Biochemist: The target is a Sel1 repeat protein from Snodgrassella, possibly a single domain of it: MSNEKMDTKKSDKFLSTLEAAQKGDADAQFNLGVMYENGEETEQNYAEAYKYYRLAAEQGNIGAQVNLGLFYSEGYEVEQNYEKAAEYYAAAAAQGDAIAQYNLGLLYENGDGVE

The starting nanobody, numbered sequentially along its chain, is: DVQLVESGGGLVQPGGSLRLSCAYSGSLFIIYGIDWYRQAPGKERELVAGIAIPRKKSADSTNYADSVKGRFTISRDSAKNTVYLQMNSLKPEDTAVYYCNAGAYGASGYYEYWGQGTQVTVSS

The predicted pose of the binder on its target:
């Protein structure tokens, strides 16, 4: 192998996950987001993590919805926005996720971004 | 999968101290917090202390069972992927197997993971 530049940071696991994510697999999109967030199988990149979590969340992936709720509630990678956090938590909560139900309840209790 | 490995247990006299460690590892998971539980012989497993990994740019959020407040301190070292339980002023009632527990999201949902436990014995 003569080319060692950027490709030495990416594994076959990363590349196969990327291929599945680009074909629209929501679980692969979530996994790619985790890889970018942790710097697992690729260099850490929070902006790419956010992008792929957005794609997975739009397809109903619960973990991605909870992660985006936390990103907006904490202002992590995005400007803090409790209203958007509540929307993502509500989507996950509607699917029965207990973590999302708890966090949504905290927003209601404090009056942050909700009625 | 997530793996949790506890260490630091042992035999200690009343009034003594121990520091437990919970090293966590795994692939494709996001951990939102680590809890310590304990189980004495013939008793139900009970929460001892928990630490939430912050989603804000603030300090870690911690909580404690009333029976250990002021004596136990939970902390983490994110560089080592390890959570610690500093146990001071130990009492015979603290004798138990101590377990760390993590909840994590994988692609298919939320899962709880448990370590194998480490024995703490407080006896003279």
């Amino acid at each position: 192998m003569s080319n060692e530049k950027m490709d030495t940071k990416k594994s076959d696991k990363f590349l196969s996950t990327l291929e599945a994510a680009q074909k629209g697999d929501a679980d692969a999109q979530f996994n790619l987001g985790v890889m970018y967030e942790n710097g697992e199988e690729t260099e850490q990149n929070y902006a790419e993590a956010y992008k792929y979590y957005r794609l997975a969340a739009e397809q109903g992936n619960i973990g991605a919805q909870v992660n985006l709720g936390l990103f907006y509630s904490e202002g992590y990678e995005v400007e803090q926005n409790y209203e958007k956090a509540a929307e993502y938590y509500a989507a996950a909560a509607a699917q029965g996720d207990a973590i999302a139900q708890y966090n949504l309840g905290l927003l209601y209790e404090n009056g942050d971004g909700v009625e | 999968d997530v793996q949790l490995v506890e260490s630091g247990g042992g035999l200690v006299q009343p009034g003594g101290s121990l520091r437990l460690s919970c090293a966590y590892s795994g692939s494709l998971f996001i951990i939102y917090g680590i809890d310590w539980y304990r189980q004495a012989p013939g008793k139900e497993r009970e929460l001892v202390a928990g630490i939430a990994i912050p989603r804000k740019k603030s300090a870690d959020s911690t909580n404690y069972a009333d029976s250990v407040k002021g004596r136990f301190t939970i902390s983490r070292d994110s560089a080592k992927n390890t959570v610690y339980l500093q146990m001071n002023s130990l009492k015979p009632e603290d004798t138990a197997v101590y377990y760390c527990n993590a909840g994590a999201y994988g692609a298919s949902g939320y899962y709880e993971y448990w370590g194998q436990g480490t024995q703490v014995t407080v006896s003279s």

Structural biologist: All structures and binding outcomes here are model predictions, and experiments might show something different.

Biochemist: What does p.Tyr110Pro do in the binder's CDR3?

Structural biologist: Tyr110 rests against the target's Ile99. With proline, predicted binding is greatly reduced, and the model finds no reliable placement for the binder. Losing the ring or constraining the backbone could be responsible.

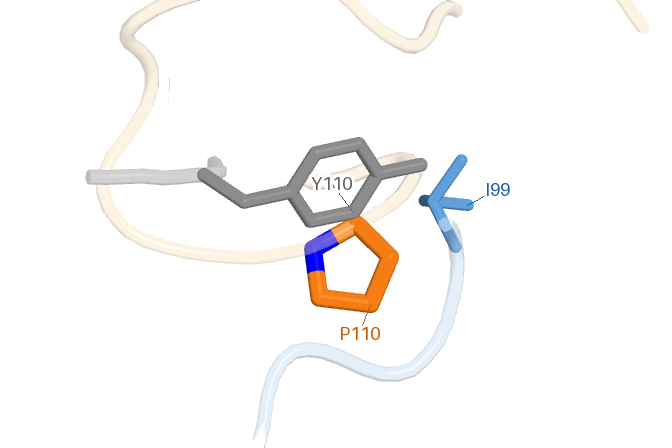
Position 110 is shown for p.Tyr110Pro, overlaid on the parent's pose, with the old side chain gray, the new one orange and target Ile99 blue. These views use one predicted model apiece and draw its polar contacts as dashes; only those that persist from model to model count as bonds in the text.

Biochemist: And p.Glu112Asp, further along that loop?

Structural biologist: Glu112 has no consistent contact with the target. The edit is predicted to be tolerated, with essentially no change. Aspartate also stays clear, so shortening this acid probably matters little. The parent sequence, meaning the best design so far, stays as it is.

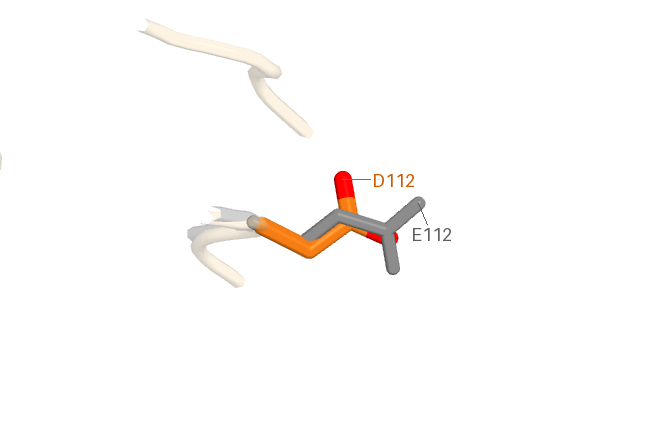
The p.Glu112Asp edit is shown, with no target residue near enough to draw.

Biochemist: What about p.Tyr32Met in CDR1?

Structural biologist: Tyr32 hydrogen-bonds to the target's Asn67 and lies against Leu70. The variant comes out ahead in the prediction and becomes the parent sequence. Methionine only grazes Leu70 and Ile99, so the contacts don't readily explain the gain. A flexible, nonpolar chain may suit these helical residues better than a rigid ring.

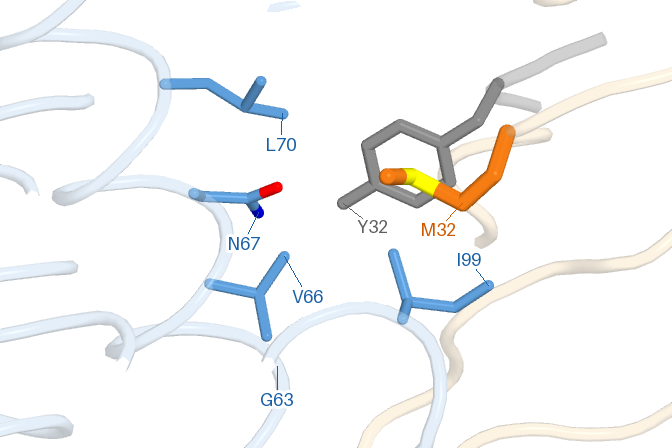
The p.Tyr32Met edit is shown with target Val66, Asn67, Leu70 and Ile99.

Biochemist: How does p.Leu28Lys fare, also in CDR1?

Structural biologist: Leu28 nestles against the target's Lys13, Asn31 and Met35, while its backbone hydrogen-bonds to Glu40. By the model, the variant is far less likely to bind, and its position on the target is uncertain. Lysine would put a charge into a partly nonpolar site, next to the like charge of Lys13.

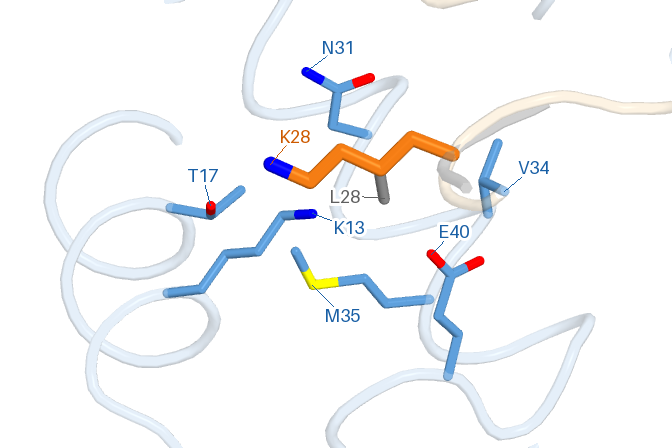
The p.Leu28Lys edit is overlaid on the parent's pose near target Lys13, Asn31, Met35 and Glu40.

Biochemist: What happens with p.Tyr105Lys in CDR3?

Structural biologist: Tyr105 lies across the target's Gly63, Val66, Asp97 and Ile99, and hydrogen-bonds to Asp97. Lysine is predicted to be severely damaging, and no dependable complex emerges. It could in principle pair with the aspartate, but a thin chain probably cannot replace a broad ring over the surface that glycine leaves open.

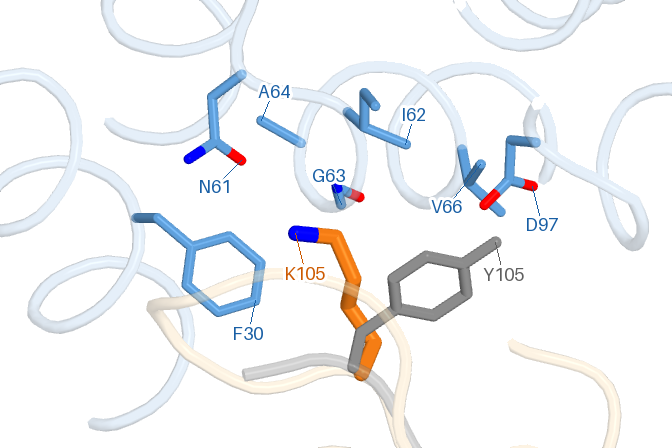
The p.Tyr105Lys edit is overlaid on the parent's pose near target Gly63, Val66 and Asp97.

Biochemist: And p.Ile30Thr, back in CDR1?

Structural biologist: The binder's Ile30 sits against the target's Val34 and Glu37. Predicted binding is sharply reduced, with no trustworthy arrangement of the two proteins. Threonine keeps the branched shape but is smaller and polar, which suggests that Val34 needs a nonpolar partner.

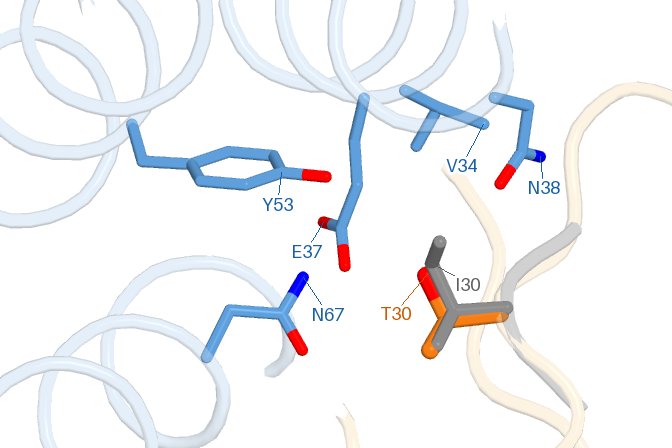
The p.Ile30Thr edit is overlaid on the parent's pose near target Val34, Glu37 and Asn38.

Biochemist: What does p.Tyr105Phe give?

Structural biologist: It removes just the hydroxyl from the tyrosine that covers Gly63, Val66 and Ile99 and bonds to the target's Asp97. This variant comes out far behind in the prediction, and the model cannot place it with confidence. Since the ring is retained, the hydrogen bond to Asp97 looks important.

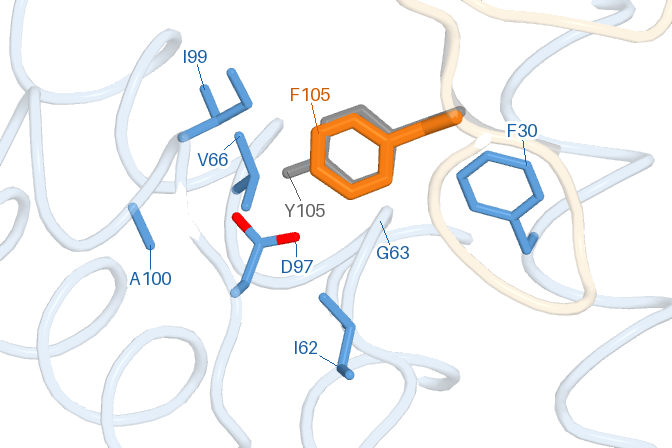
The p.Tyr105Phe edit is overlaid on the parent's pose near target Gly63, Val66, Asp97 and Ile99.

Biochemist: And p.Tyr105His?

Structural biologist: The same tyrosine, with its packing and its bond to Asp97, gives way to a smaller, polar ring. Predicted binding is reduced, though less than with lysine or phenylalanine. Histidine still touches the target's Gly63 and Val66 but loses Asp97 and Ile99. Meanwhile, the binder's Ala107 gains contact with target Phe30 and a backbone hydrogen bond to Gly63, and the backbone of binder Tyr110 bonds to Asp97. Those additions may soften the loss.

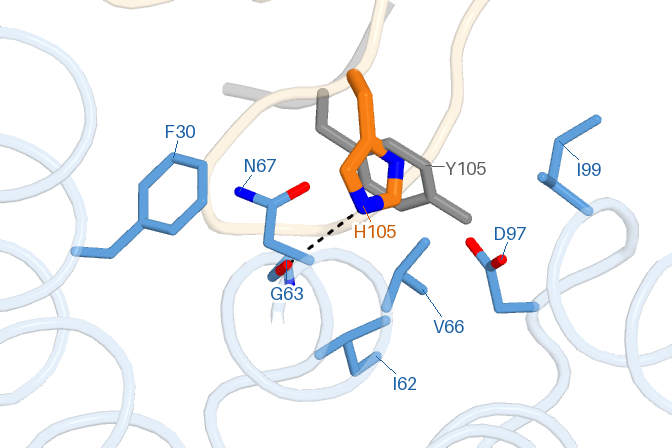
The p.Tyr105His edit is shown with target Gly63, Val66, Asp97 and Ile99.

Biochemist: How about p.Phe29Ile in CDR1?

Structural biologist: Phe29 engages the target through a backbone hydrogen bond to Asn38. Isoleucine makes the design much less likely to bind, by the model. That bond disappears, and the new residue only brushes Val34 and Asn38. The phenyl ring may help shape the loop that presents the binder's Leu28 and Ile30.

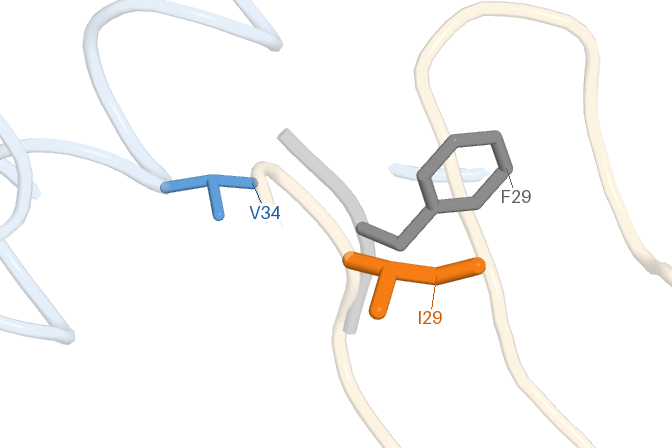
The p.Phe29Ile edit is shown beside target Val34.

Biochemist: What comes of p.Leu28His?

Structural biologist: This replaces the leucine lodged against the target's Lys13, Asn31 and Met35, whose backbone bonds to Glu40. The edit is predicted to be highly damaging and leaves the binding geometry unresolved. Histidine is mostly uncharged, so together with the lysine result this suggests a need for leucine's nonpolar shape.

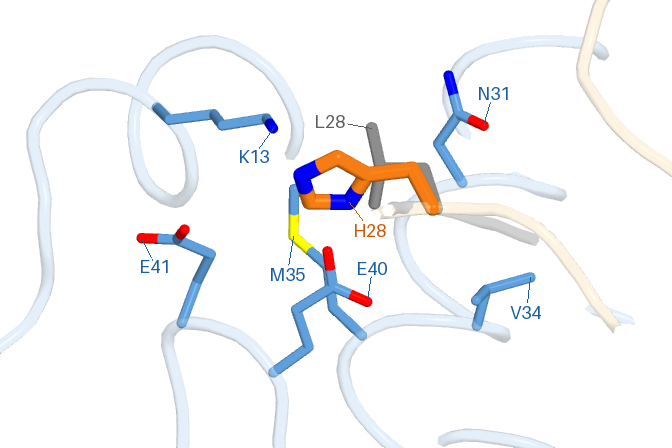
The p.Leu28His edit is overlaid on the parent's pose near target Lys13, Asn31, Met35 and Glu40.

Biochemist: Turning to CDR2, what does p.Pro54Lys do?

Structural biologist: Pro54 makes no lasting contact with the target. Predicted binding is improved, and Lys54 joins Met32 in the parent sequence. The lysine makes only glancing contact with the target's Leu70 and Glu74. A positive charge near that glutamate may help, as may freeing the backbone from proline.

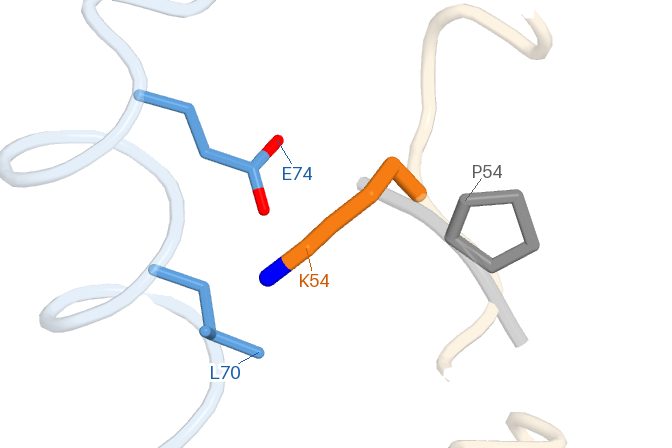
The p.Pro54Lys edit is shown with target Leu70 and Glu74.

Biochemist: And p.Tyr105Val?

Structural biologist: Tyr105 still spans the target's Gly63, Val66 and Ile99 and bonds to Asp97. With valine, the design falls far behind in the prediction, and no convincing complex forms. This short side chain offers no hydrogen bond and probably covers too little of the patch.

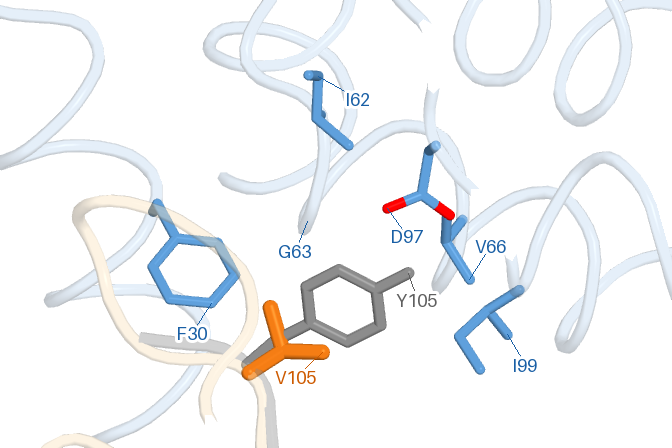
The p.Tyr105Val edit is overlaid on the parent's pose near target Gly63, Val66, Asp97 and Ile99.

Biochemist: What about the pair p.Leu28Ser/p.Lys54Arg?

Structural biologist: Leu28 has its contacts with the target's Lys13, Asn31, Met35 and Glu40, while Lys54 skims Leu70 and Glu74. Together, the edits reduce predicted binding. Ser28 keeps only the backbone bond to Glu40, and the binder's Ser27 loses its own bond to that residue. Arg54 presses against Leu70 and Glu74, forming a salt bridge with the latter. Losses in CDR1 may outweigh that gain, but this variant cannot separate the edits.

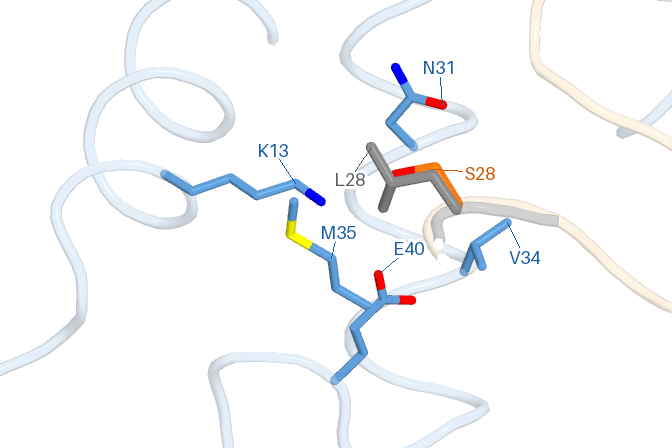
The p.Leu28Ser edit from this pair is shown with target Lys13, Asn31, Met35 and Glu40.

Biochemist: How does p.Ala107Pro fare in CDR3?

Structural biologist: Ala107 touches the target's Asp27, and its backbone hydrogen-bonds to Asn61. The model makes this variant far less likely to bind. Proline contacts Asn31 instead, and both original interactions vanish. It has no backbone NH and restricts the loop's shape, either of which could cost the bond to Asn61.

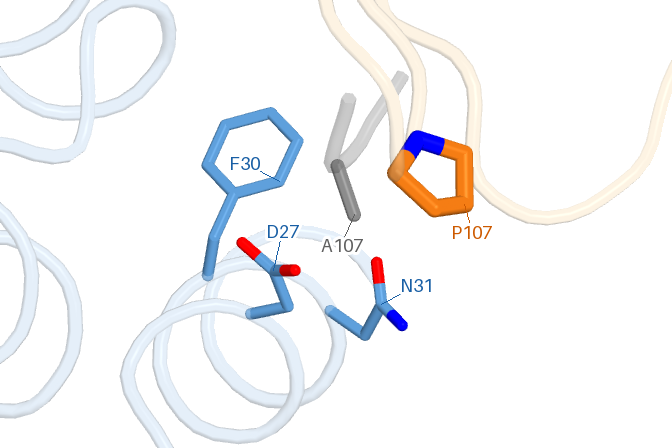
The p.Ala107Pro edit is shown with target Asp27, Phe30 and Asn31.

Biochemist: What happens with p.Tyr105Arg?

Structural biologist: The residue replaced is again the tyrosine over the target's Gly63, Val66 and Ile99, bonded to Asp97. Predicted binding is greatly reduced. Arginine forms a salt bridge with Asp97 and touches Gly63 and Ile99, but misses Val66, and the binder's Arg55 loses a hydrogen bond to target Asn67. Satisfying Asp97 is apparently not enough; the site seems to want the ring and hydroxyl together.

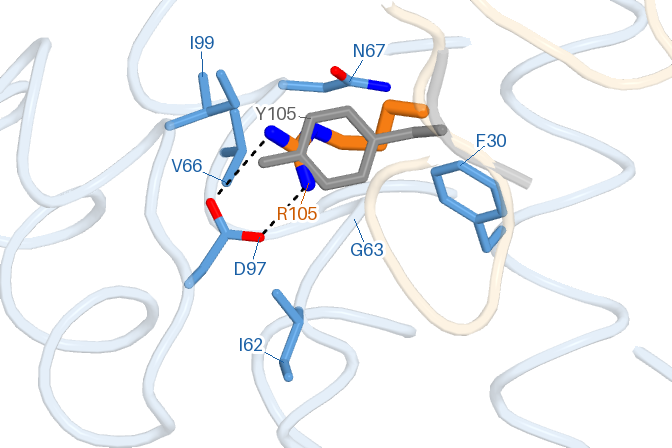
The p.Tyr105Arg edit is shown with target Gly63, Val66, Asn67, Asp97 and Ile99.

Biochemist: And p.Leu28Ser by itself?

Structural biologist: Leu28 lies against the target's Lys13, Asn31 and Met35, with its backbone bonded to Glu40. The variant comes out behind in the prediction. Serine retains Asn31 and the backbone bond but loses Lys13 and Met35. This edit alone could therefore account for the earlier pair's decline. It costs less than lysine or histidine, perhaps because a small residue underfills the site without disrupting it.

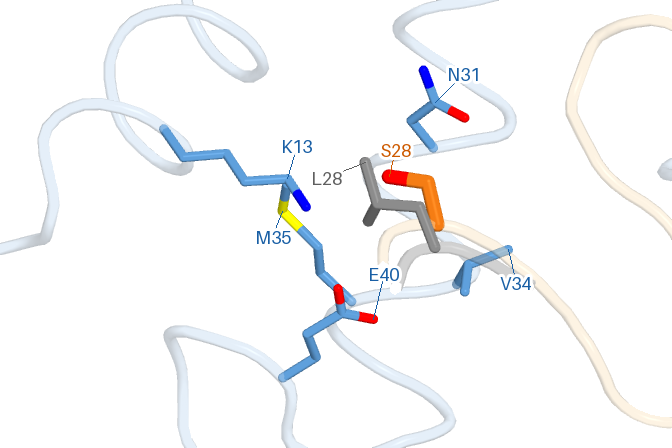
The p.Leu28Ser edit is shown with target Lys13, Asn31, Val34, Met35 and Glu40.

Biochemist: What does p.Tyr110Pro/p.Tyr111Glu give?

Structural biologist: Tyr110 leans on the target's Ile99, and Tyr111 has no stable contact. Predicted binding is about unchanged, so the parent sequence stays. Pro110 just grazes Asp97, and Glu111 remains off the target. Elsewhere, the binder's Met32 settles against Ile99 and Tyr105 against Ile62, which may compensate. Proline was damaging earlier, but Met32, Lys54 and Glu111 were all absent then, so no single edit can be credited with the difference.

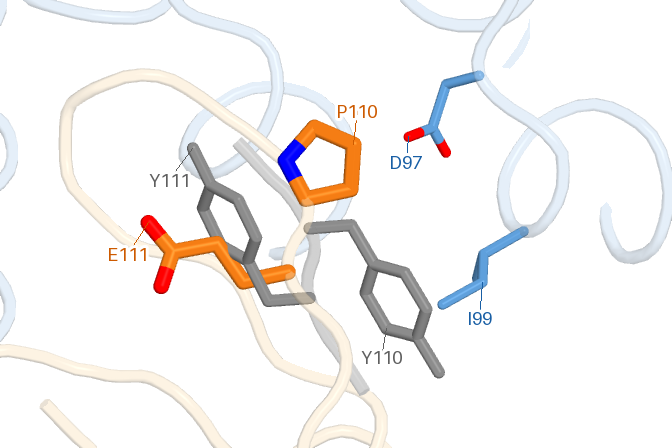
The p.Tyr110Pro/p.Tyr111Glu edits are shown with target Asp97 and Ile99.

Biochemist: And p.Gly106Glu/p.Tyr110Phe?

Structural biologist: Gly106 lightly touches the target's Phe30, and Tyr110 rests on Ile99. The pair is predicted to be advantageous, and both edits enter the parent sequence. Glu106 still only skims Phe30, and Phe110 keeps the Ile99 contact. The binder's Met32 gains packing against Ile99, and Lys56 against Glu74. Phenylalanine may suit the nonpolar patch, or replacing glycine may steady the loop, but neither edit is seen alone.

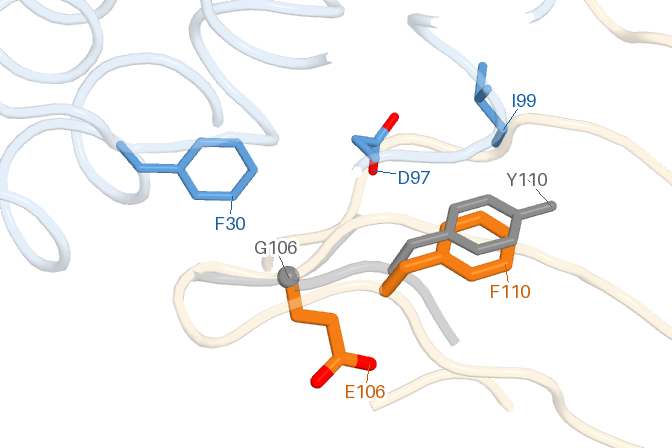
The p.Gly106Glu/p.Tyr110Phe edits are shown with target Phe30, Asp97 and Ile99.

Biochemist: What about p.Phe29Glu?

Structural biologist: In this parent sequence, Phe29 makes only faint contact with the target's Val34 and Asn38. Glutamate is predicted to be very damaging, and the model settles on no clear binding mode. Such light contacts don't explain so large a loss. Taken with the isoleucine result, it suggests that the ring supports CDR1 itself.

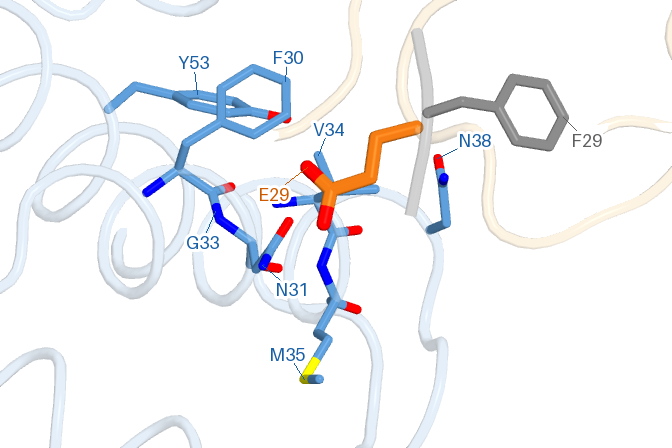
The p.Phe29Glu edit is overlaid on the parent's pose near target Val34, Met35 and Asn38.

Biochemist: Which design is best overall?

Structural biologist: The one carrying p.Tyr32Met/p.Pro54Lys/p.Gly106Glu/p.Tyr110Phe. Its predicted binding is greatly improved over the start, and the model is confident of its interface. Its sequence is: DVQLVESGGGLVQPGGSLRLSCAYSGSLFIIMGIDWYRQAPGKERELVAGIAIKRKKSADSTNYADSVKGRFTISRDSAKNTVYLQMNSLKPEDTAVYYCNAGAYEASGFYEYWGQGTQVTVSS

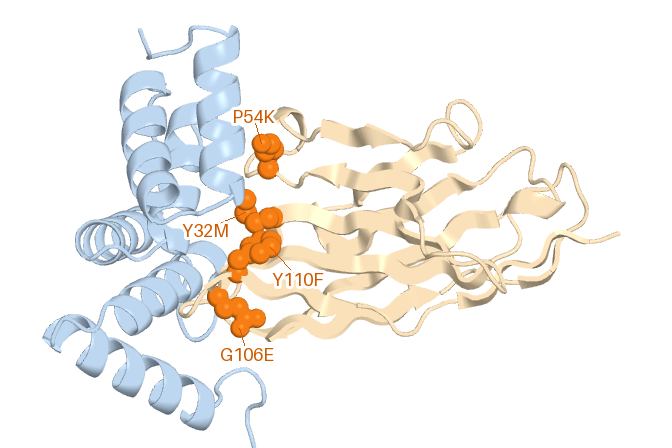
The whole final complex is shown with the target pale blue, the binder pale orange and the side chains that differ from the start as orange spheres.

Biochemist: What does this target want from a binder?

Structural biologist: In CDR1, the predictions favor nonpolar side chains against the target's helices. The binder's Leu28 meets Lys13, Asn31, Val34 and Met35, its Ile30 meets Phe30, Val34, Tyr53 and Asn67, and its Met32 meets Leu70 and Ile99. Phenylalanine is preferred at binder position 29, perhaps for loop shape. Ser27 adds hydrogen bonds to target Lys13 and Glu40, though no variant replaces it.

In CDR2, they favor lysine over proline at position 54, where it ends up hydrogen-bonding to target Asn103. The binder's Arg55 forms a salt bridge with Glu37, bonds to Asn67 and lies along Leu70, Phe71, Glu74 and Tyr76, while Lys56 and Ala59 also engage Glu74. Basic residues appear to suit this region, although those three positions are never varied.

In CDR3, they favor tyrosine at 105 over every alternative tried, covering target Gly63, Val66 and Ile99 while bonding to Asp97. The binder's Ala107 touches Asp27 and Phe30 and offers its backbone to Asn61. Phe110 against Ile99 is favored in combination with Glu106, though an aromatic ring at 110 is not always required.

The predictions argue against polar or charged residues at binder positions 28 and 30, losing the ring at 29, replacing Tyr105, and proline at 107. A new salt bridge is no guarantee of better predicted binding when it comes with lost packing.